# Side-chain replacements in a nanobody designed against a DUF559 protein

An arginine on a β-strand, with helices nearby, marks the surface examined here on a DUF559 domain-containing protein from Gammaproteobacteria.

Target sequence: MENSKQLRKQMTPEEFRLWYLLRGRRFFGYKFRRQMPIGPYVADFACFKAKLIIELDGGQHQSKEKYDSRRTEFLHTNGWEVVRFWNNEFTSQEEEVLTVILQKLQSLMPSP

Starting nanobody (VHH) sequence: EVQLVESGGGVVQPGRSLRLSCAASGFTFSNYAMHWVRQAPGKGLEWIGNIGSRGVASYNPSLKSLVTISRDDSTNTLYLQMNSLRAEDTAIYYCARNSDPYRYDAGGTKSLAYWGKGTLVTVSS

Co-folded model of the target and the binder:
């Protein structure tokens, strides 16, 4: 997957940190995949069973909002919940971000 | 024009419950995460929680047992149910919308671009 390779090449420290916390079912037993293809798009982090996508944003992706709107509508129409956080929000409020993620997971999929 | 109008505030006795409403207009309500935020007298803003486009809520951990957020996409209305109210729950309660669809901020109010004017809740004997 070309977009997946490019994103891994450019993975930010925040993305690396989040993946470290999620991989291998480390996050309360939920299975996440990184750079998961969904239709014509690639999700940063996805728990397929819960239909939850988590994305971190460094601000440059903000300049492409019209394309993100179509991508977000596609994901929503296909049953996905998408949670996006700013990179600095994750860095400065890591525990709060993880708490929000856990709450979403537990509501969408009470048992991993 | 995005508009958010809170209602349902007032004076209530401790231990009682209260439901606040937020009427939304000027945007596709069902596409956006919606937030509740409060500000007690002399205090800073306190994020209460949010609810996503799929109806999944997340809460400030310190308030999780006291509040429930829900939404009705057919009437473009956001709700905050508060139970077992205490004097420290006296505050102005705001609803807010994120600047982007489907975006959630973890307890931050910085990127909440559209705010209602608030509704005052006073918990008093």
């Amino acid at each position: 997957m070309e977009n997946s390779k490019q994103l891994r090449k450019q993975m930010t420290p925040e993305e690396f940190r989040l993946w470290y916390l999620l991989r291998g079912r480390r996050f309360f037993g939920y299975k996440f995949r990184r750079q998961m293809p969904i239709g014509p798009y690639v999700a940063d982090f996805a728990c397929f069973k819960a239909k939850l996508i988590i994305e971190l944003d460094g601000g440059q992706h903000q300049s492409k909002e019209k394309y993100d709107s179509r991508r977000t509508e596609f994901l929503h129409t296909n049953g996905w919940e998408v949670v996006r956080f700013w990179n600095n929000e994750f860095t400065s409020q890591e525990e709060e971000v993880l708490t929000v993620i856990l709450q979403k997971l537990q509501s969408l999929m009470p048992s991993p | 024009e995005v508009q958010l109008v809170e209602s349902g505030g007032g004076v209530v006795q401790p231990g009682r419950s209260l439901r606040l409403s937020c009427a939304a207009s000027g945007f596709t309500f069902s596409n956006y995460a919606m937030h509740w935020v409060r500000q007690a007298p002399g205090k800073g803003l306190e994020w209460i929680g949010n609810i996503g486009s799929r109806g999944v809520a997340s809460y400030n951990p310190s308030l999780k047992s006291l509040v429930t957020i829900s939404r009705d996409d057919s009437t473009n209305t956001l709700y905050l149910q508060m139970n077992s109210l205490r004097a420290e729950d006296t505050a102005i309660y705001y609803c807010a919308r994120n600047s982007d669809p489907y975006r959630y901020d973890a307890g931050g109010t910085k990127s909440l671009a559209y705010w209602g004017k608030g509704t005052l809740v006073t918990v008093s004997s």

That arginine is target R84. Numbering is sequential along each chain, and residues belong to the nanobody unless identified as the target's. All structures and all effects on affinity were computed rather than measured. Each variant was built on and compared with the baseline, the best design up to that point.

## D100Y+Y102E

The starting design had no reliably modelled pose, so its contacts, including those of CDR3 residues D100 and Y102, were unknown. Per the model, D100Y+Y102E probably lowered affinity. The variant's placement was also uncertain, leaving the loss unexplained.

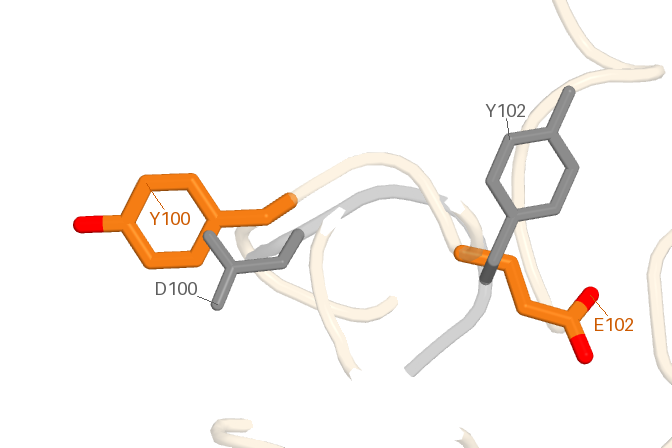
D100Y+Y102E with the old binder laid onto the new pose, old side chains gray and new ones orange; target residues, otherwise blue, are too distant to appear. Dashes in these pictures mark polar contacts in a single prediction; the text counts only contacts that most of the models share.

## S53N+R54H

Neither S53 nor R54, in CDR2, had an assignable partner. Against the baseline, S53N+R54H was predicted to bind more weakly. No dependable pose emerged to show why.

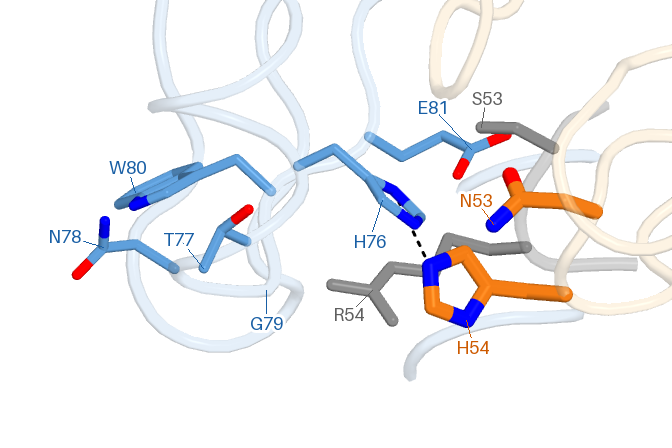
S53N+R54H near target H76, G79, W80 and E81.

## Y104W+G107Y

This variant enlarged CDR3 residues Y104 and G107, whose contacts were undefined. Predicted affinity was about the same, and the baseline stood. A pose did emerge: W104 lay against target V83 and K104 and made a backbone hydrogen bond with target R84, while Y107 met target E96.

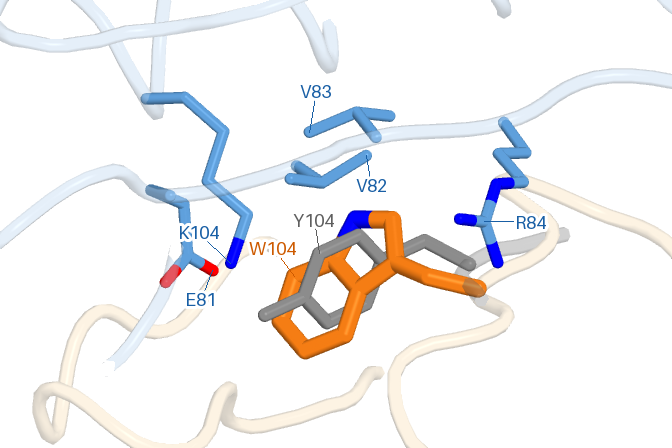
Y104W beside target V83, R84 and K104.

## V56Y

V56, in CDR2, had no established contacts. The model indicated that V56Y probably reduced affinity. The complex remained unresolved, so the ring's effect could not be traced.

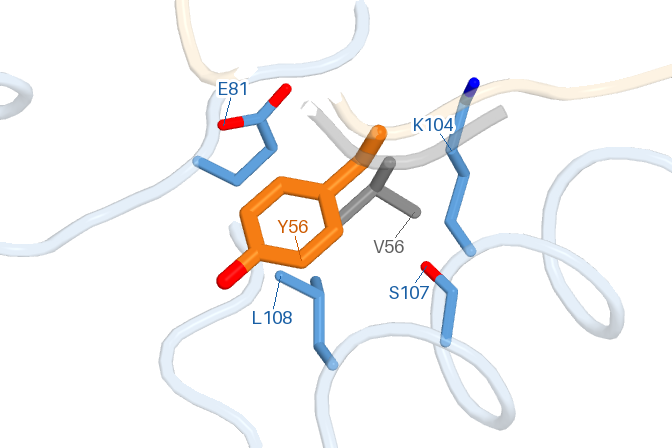
V56Y near target E81, K104 and L108.

## V56E

V56E put a negative charge in place of the same valine. This variant was expected to bind less tightly than the baseline. It too lacked a reliable pose, although both results would fit a preference for a compact nonpolar side chain.

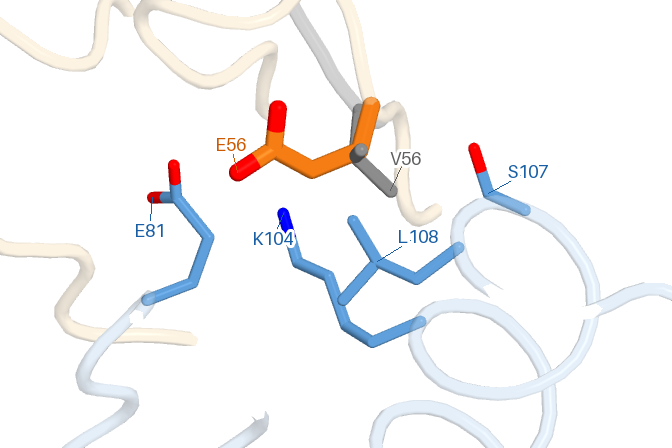
V56E near target E81, K104 and L108.

## S58E+Y59K

Opposite charges replaced S58 and Y59, CDR2 residues without known partners. Computed affinity worsened. The pose was too uncertain to implicate either replacement.

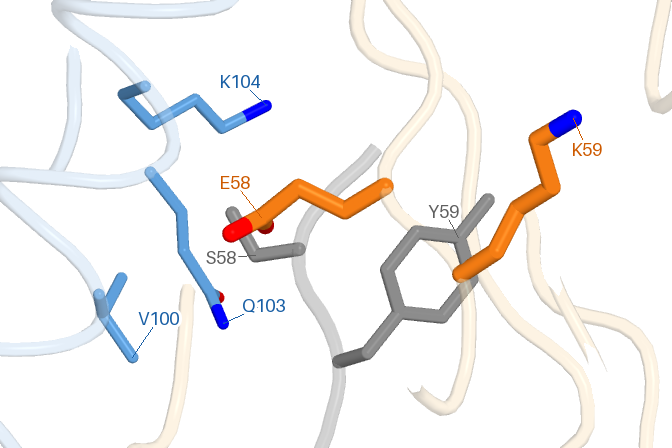
S58E+Y59K near target V100, Q103 and K104.

## N50W

The contacts of CDR2 residue N50 were likewise unknown. According to the model, N50W probably weakened binding. No trustworthy interface was available to suggest a cause.

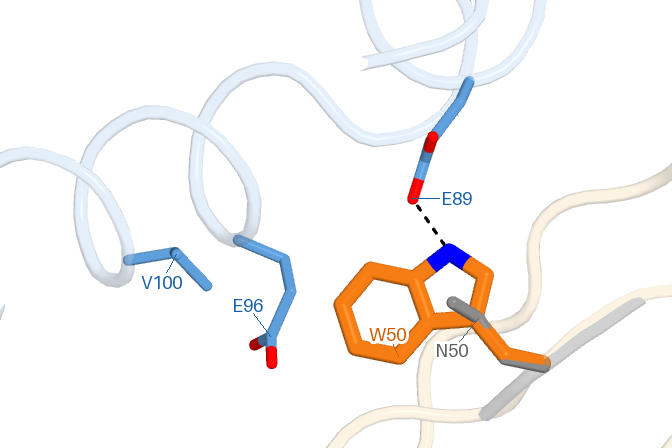
N50W near target E89, E96 and V100, with the old binder laid onto the new pose.

## R103V+G107L

Aliphatic side chains replaced R103 and G107 in the still unplaced CDR3. The variant was predicted to bind far more tightly and became the baseline.

In a now well-defined pose, V103 rested against target Y67, T72, V82 and R84, and L107 against target F85, E96, V97 and V100. Burial of nonpolar surface between the strand and its neighbouring helices probably explained the gain, although neither replacement was tested alone.

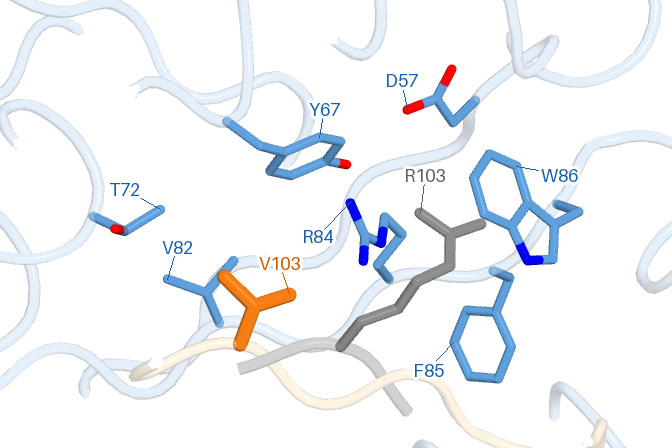
R103V among target Y67, T72, V82 and R84.

## G52R+Y102T

G52 in CDR2 had no steady contact, whereas Y102 lay along target helix residues T72, E73 and H76. With G52R+Y102T, predicted affinity fell sharply. The pose became uncertain, perhaps through loss of the ring, crowding by arginine, or both.

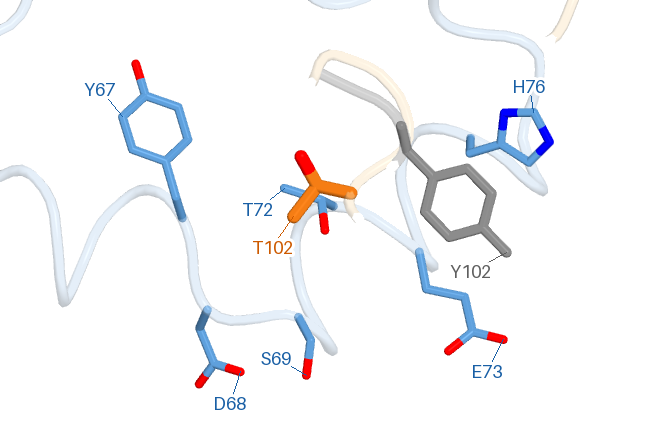
Y102T near target T72, E73 and H76, with the variant laid onto the earlier pose.

## N50L+A106V

N50 only grazed target K104, while A106 in CDR3 touched target F85 and made a backbone hydrogen bond with target R84. Per the model, N50L+A106V probably lowered affinity greatly. No reliable pose remained. A branched side chain may have fitted poorly beside the strand, but N50L could equally have been responsible.

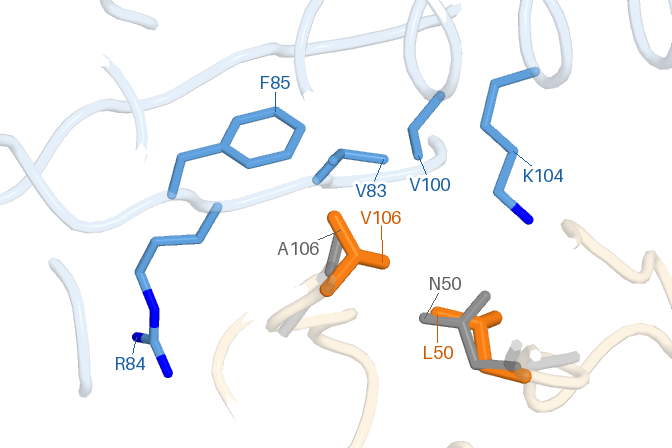
N50L+A106V near target R84, F85, V100 and K104.

## R54Q+V103I

R54 hydrogen-bonded to target H76 and W80, touched target G79 and formed a salt bridge with target E81; V103 contacted target Y67, T72, V82 and R84. Relative to the baseline, R54Q+V103I was predicted to bind more weakly.

Q54 merely leaned on target H76, and I103 lost target Y67. A new hydrogen bond from S53 to target H76 apparently did not offset these losses.

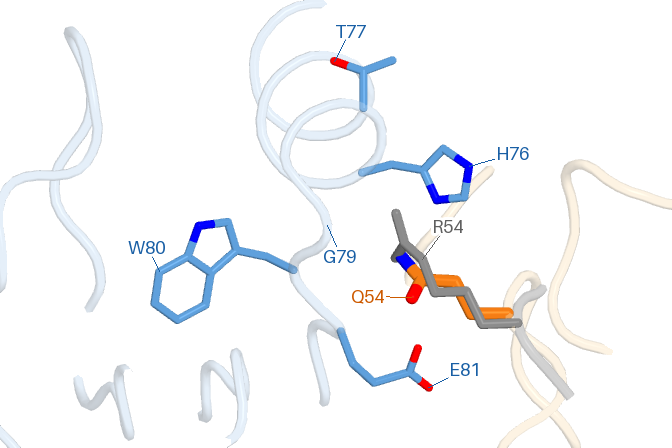
R54Q beside target H76, G79, W80 and E81.

## A106G

A106G removed the methyl group from the residue touching target F85 and bonded to the backbone of target R84. Computed affinity improved, and the replacement was carried forward.

G106 kept the backbone bond, L107 gained contact with target E89, and V103 lost target Y67. Glycine may have let the loop settle more comfortably, but the contacts did not clearly explain the gain.

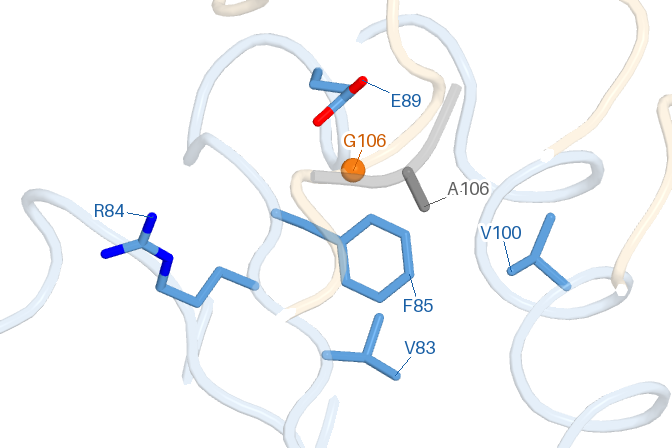
A106G beside target R84, F85 and E89.

## G106R

G106 engaged the target only through its backbone bond with target R84. The model indicated that G106R probably caused a large drop in affinity. The nanobody could no longer be placed reliably, suggesting that a long, charged side chain did not suit the space by target F85 and V100.

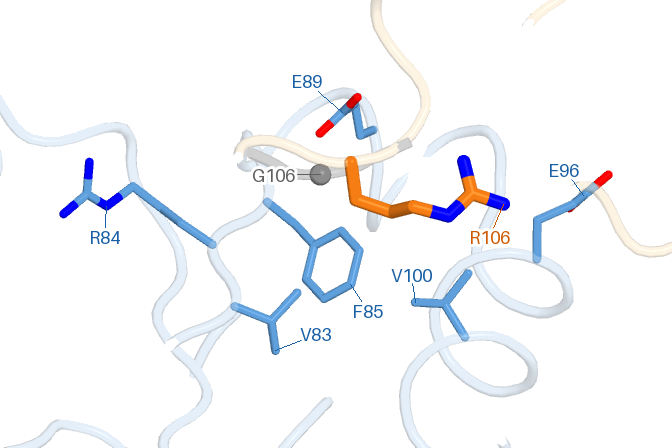
G106R near target R84, F85, E96 and V100.

## S58E

S58 touched and hydrogen-bonded to target K104. Compared with the baseline, S58E alone was expected to bind far more weakly.

E58 formed a salt bridge with target K104, but N50 and the V56 backbone lost their hydrogen bonds to that lysine. The charge pair probably disrupted a network that the smaller serine accommodated.

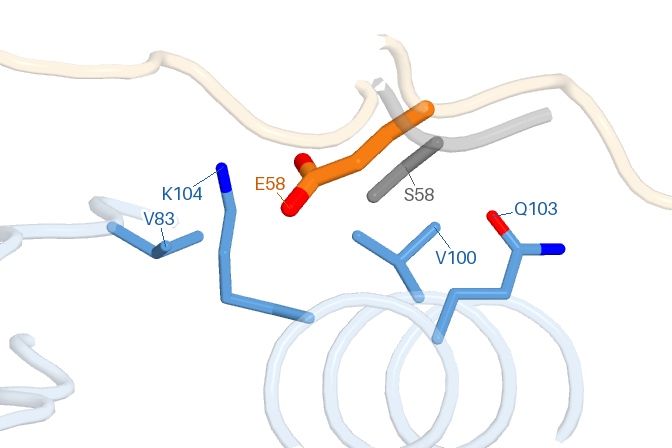
S58E beside target V100, Q103 and K104.

## D105Y+G106N

In CDR3, D105 formed a salt bridge with target R84, and G106 bonded to that arginine's backbone. With D105Y+G106N, predicted affinity improved, and the variant became the baseline.

Y105 hydrogen-bonded to target D57 and R84 and lay against target W86. N106 kept the backbone pairing, added a side-chain hydrogen bond to the target R84 backbone and touched target F85 and V100. Elsewhere, V56 gained contact with target E81, and Y104 a hydrogen bond to target K104. Together these gains apparently outweighed the lost salt bridges from D100 and D105 to target R84, and L107's lost contacts with target E89 and Q93.

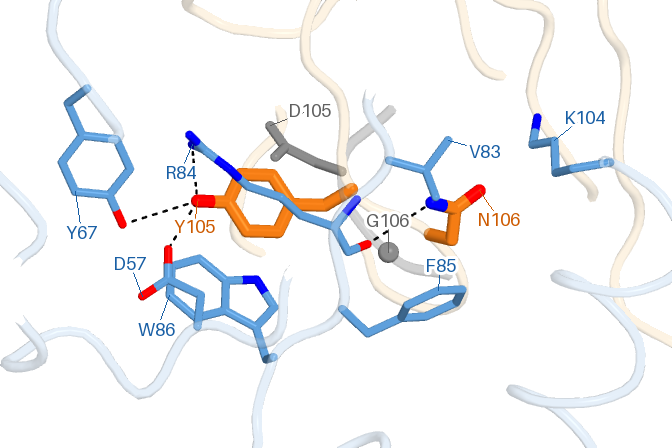
D105Y+G106N among target D57, R84, F85 and W86.

## Y102R

Y102 rested on target E73 and H76. Per the model, Y102R probably reduced affinity substantially.

R102 touched target T72 and E73 without forming a salt bridge and left target H76. R54 lost its contacts with the target H76 backbone and G79, and N50 its bond to target K104, despite new packing by P61 and Y105. As every variant lacking Y102 fared worse, its ring may have helped position the nanobody.

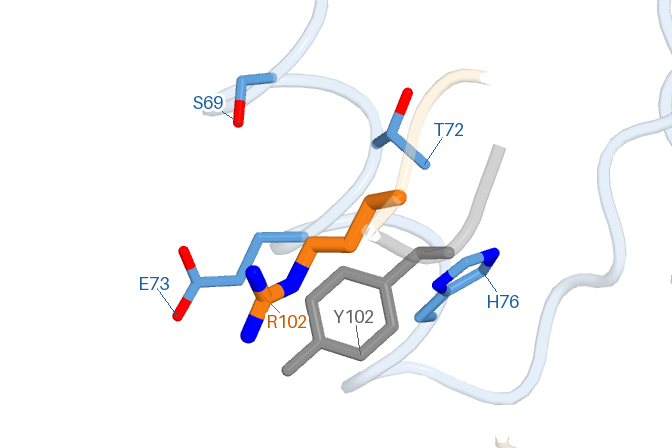
Y102R beside target T72, E73 and H76.

## G52A+R54N

G52 only brushed target E81, while R54 bonded to the target H76 backbone and lay against target H76 and G79. Versus the baseline, G52A+R54N was predicted to bind far less tightly.

A52 added no contact, and N54 bonded to target E81 instead. V56 lost target E81, and Y105 its hydrogen bond to target R84. Like glutamine, asparagine may have lacked arginine's reach, although neither was tested alone.

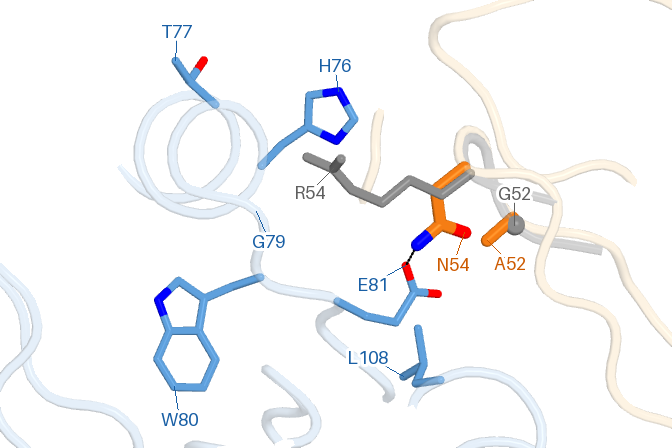
G52A+R54N near target H76, G79 and E81.

## The resulting design and what the predictions favored

The best design carried R103V+D105Y+A106N+G107L, with position 106 reached by way of glycine. It had a confidently modelled interface and was predicted to bind far better than the start.

Final sequence: EVQLVESGGGVVQPGRSLRLSCAASGFTFSNYAMHWVRQAPGKGLEWIGNIGSRGVASYNPSLKSLVTISRDDSTNTLYLQMNSLRAEDTAIYYCARNSDPYVYYNLGTKSLAYWGKGTLVTVSS

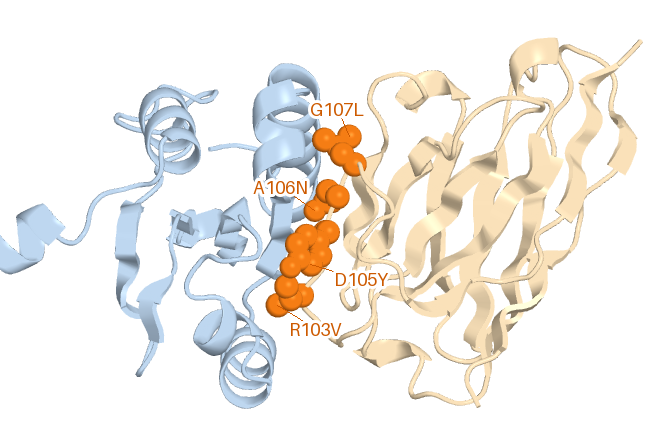
The final complex, with the target pale blue, the nanobody pale orange and side chains differing from the start as orange spheres.

The predictions favored a CDR3 that paired with the target strand, through backbone bonds from Y104 to target V82 and R84 and from N106 to target R84. Around that pairing they favored aliphatic side chains at 103 and 107, an aromatic ring at 102 against target H76, and, in combination, tyrosine at 105 and asparagine at 106. Glycine also suited 106. In CDR2, the preferred design kept a long arginine at 54 reaching target H76, and compact N50, V56 and S58 hydrogen-bonding to target K104.

The predictions disfavored arginine at 102 or 106, tryptophan at 50, tyrosine or glutamate at 56, glutamate at 58, and every pair that replaced G52 or R54. On this surface, fitted packing and intact hydrogen bonds appeared to matter more than placing opposite charges side by side.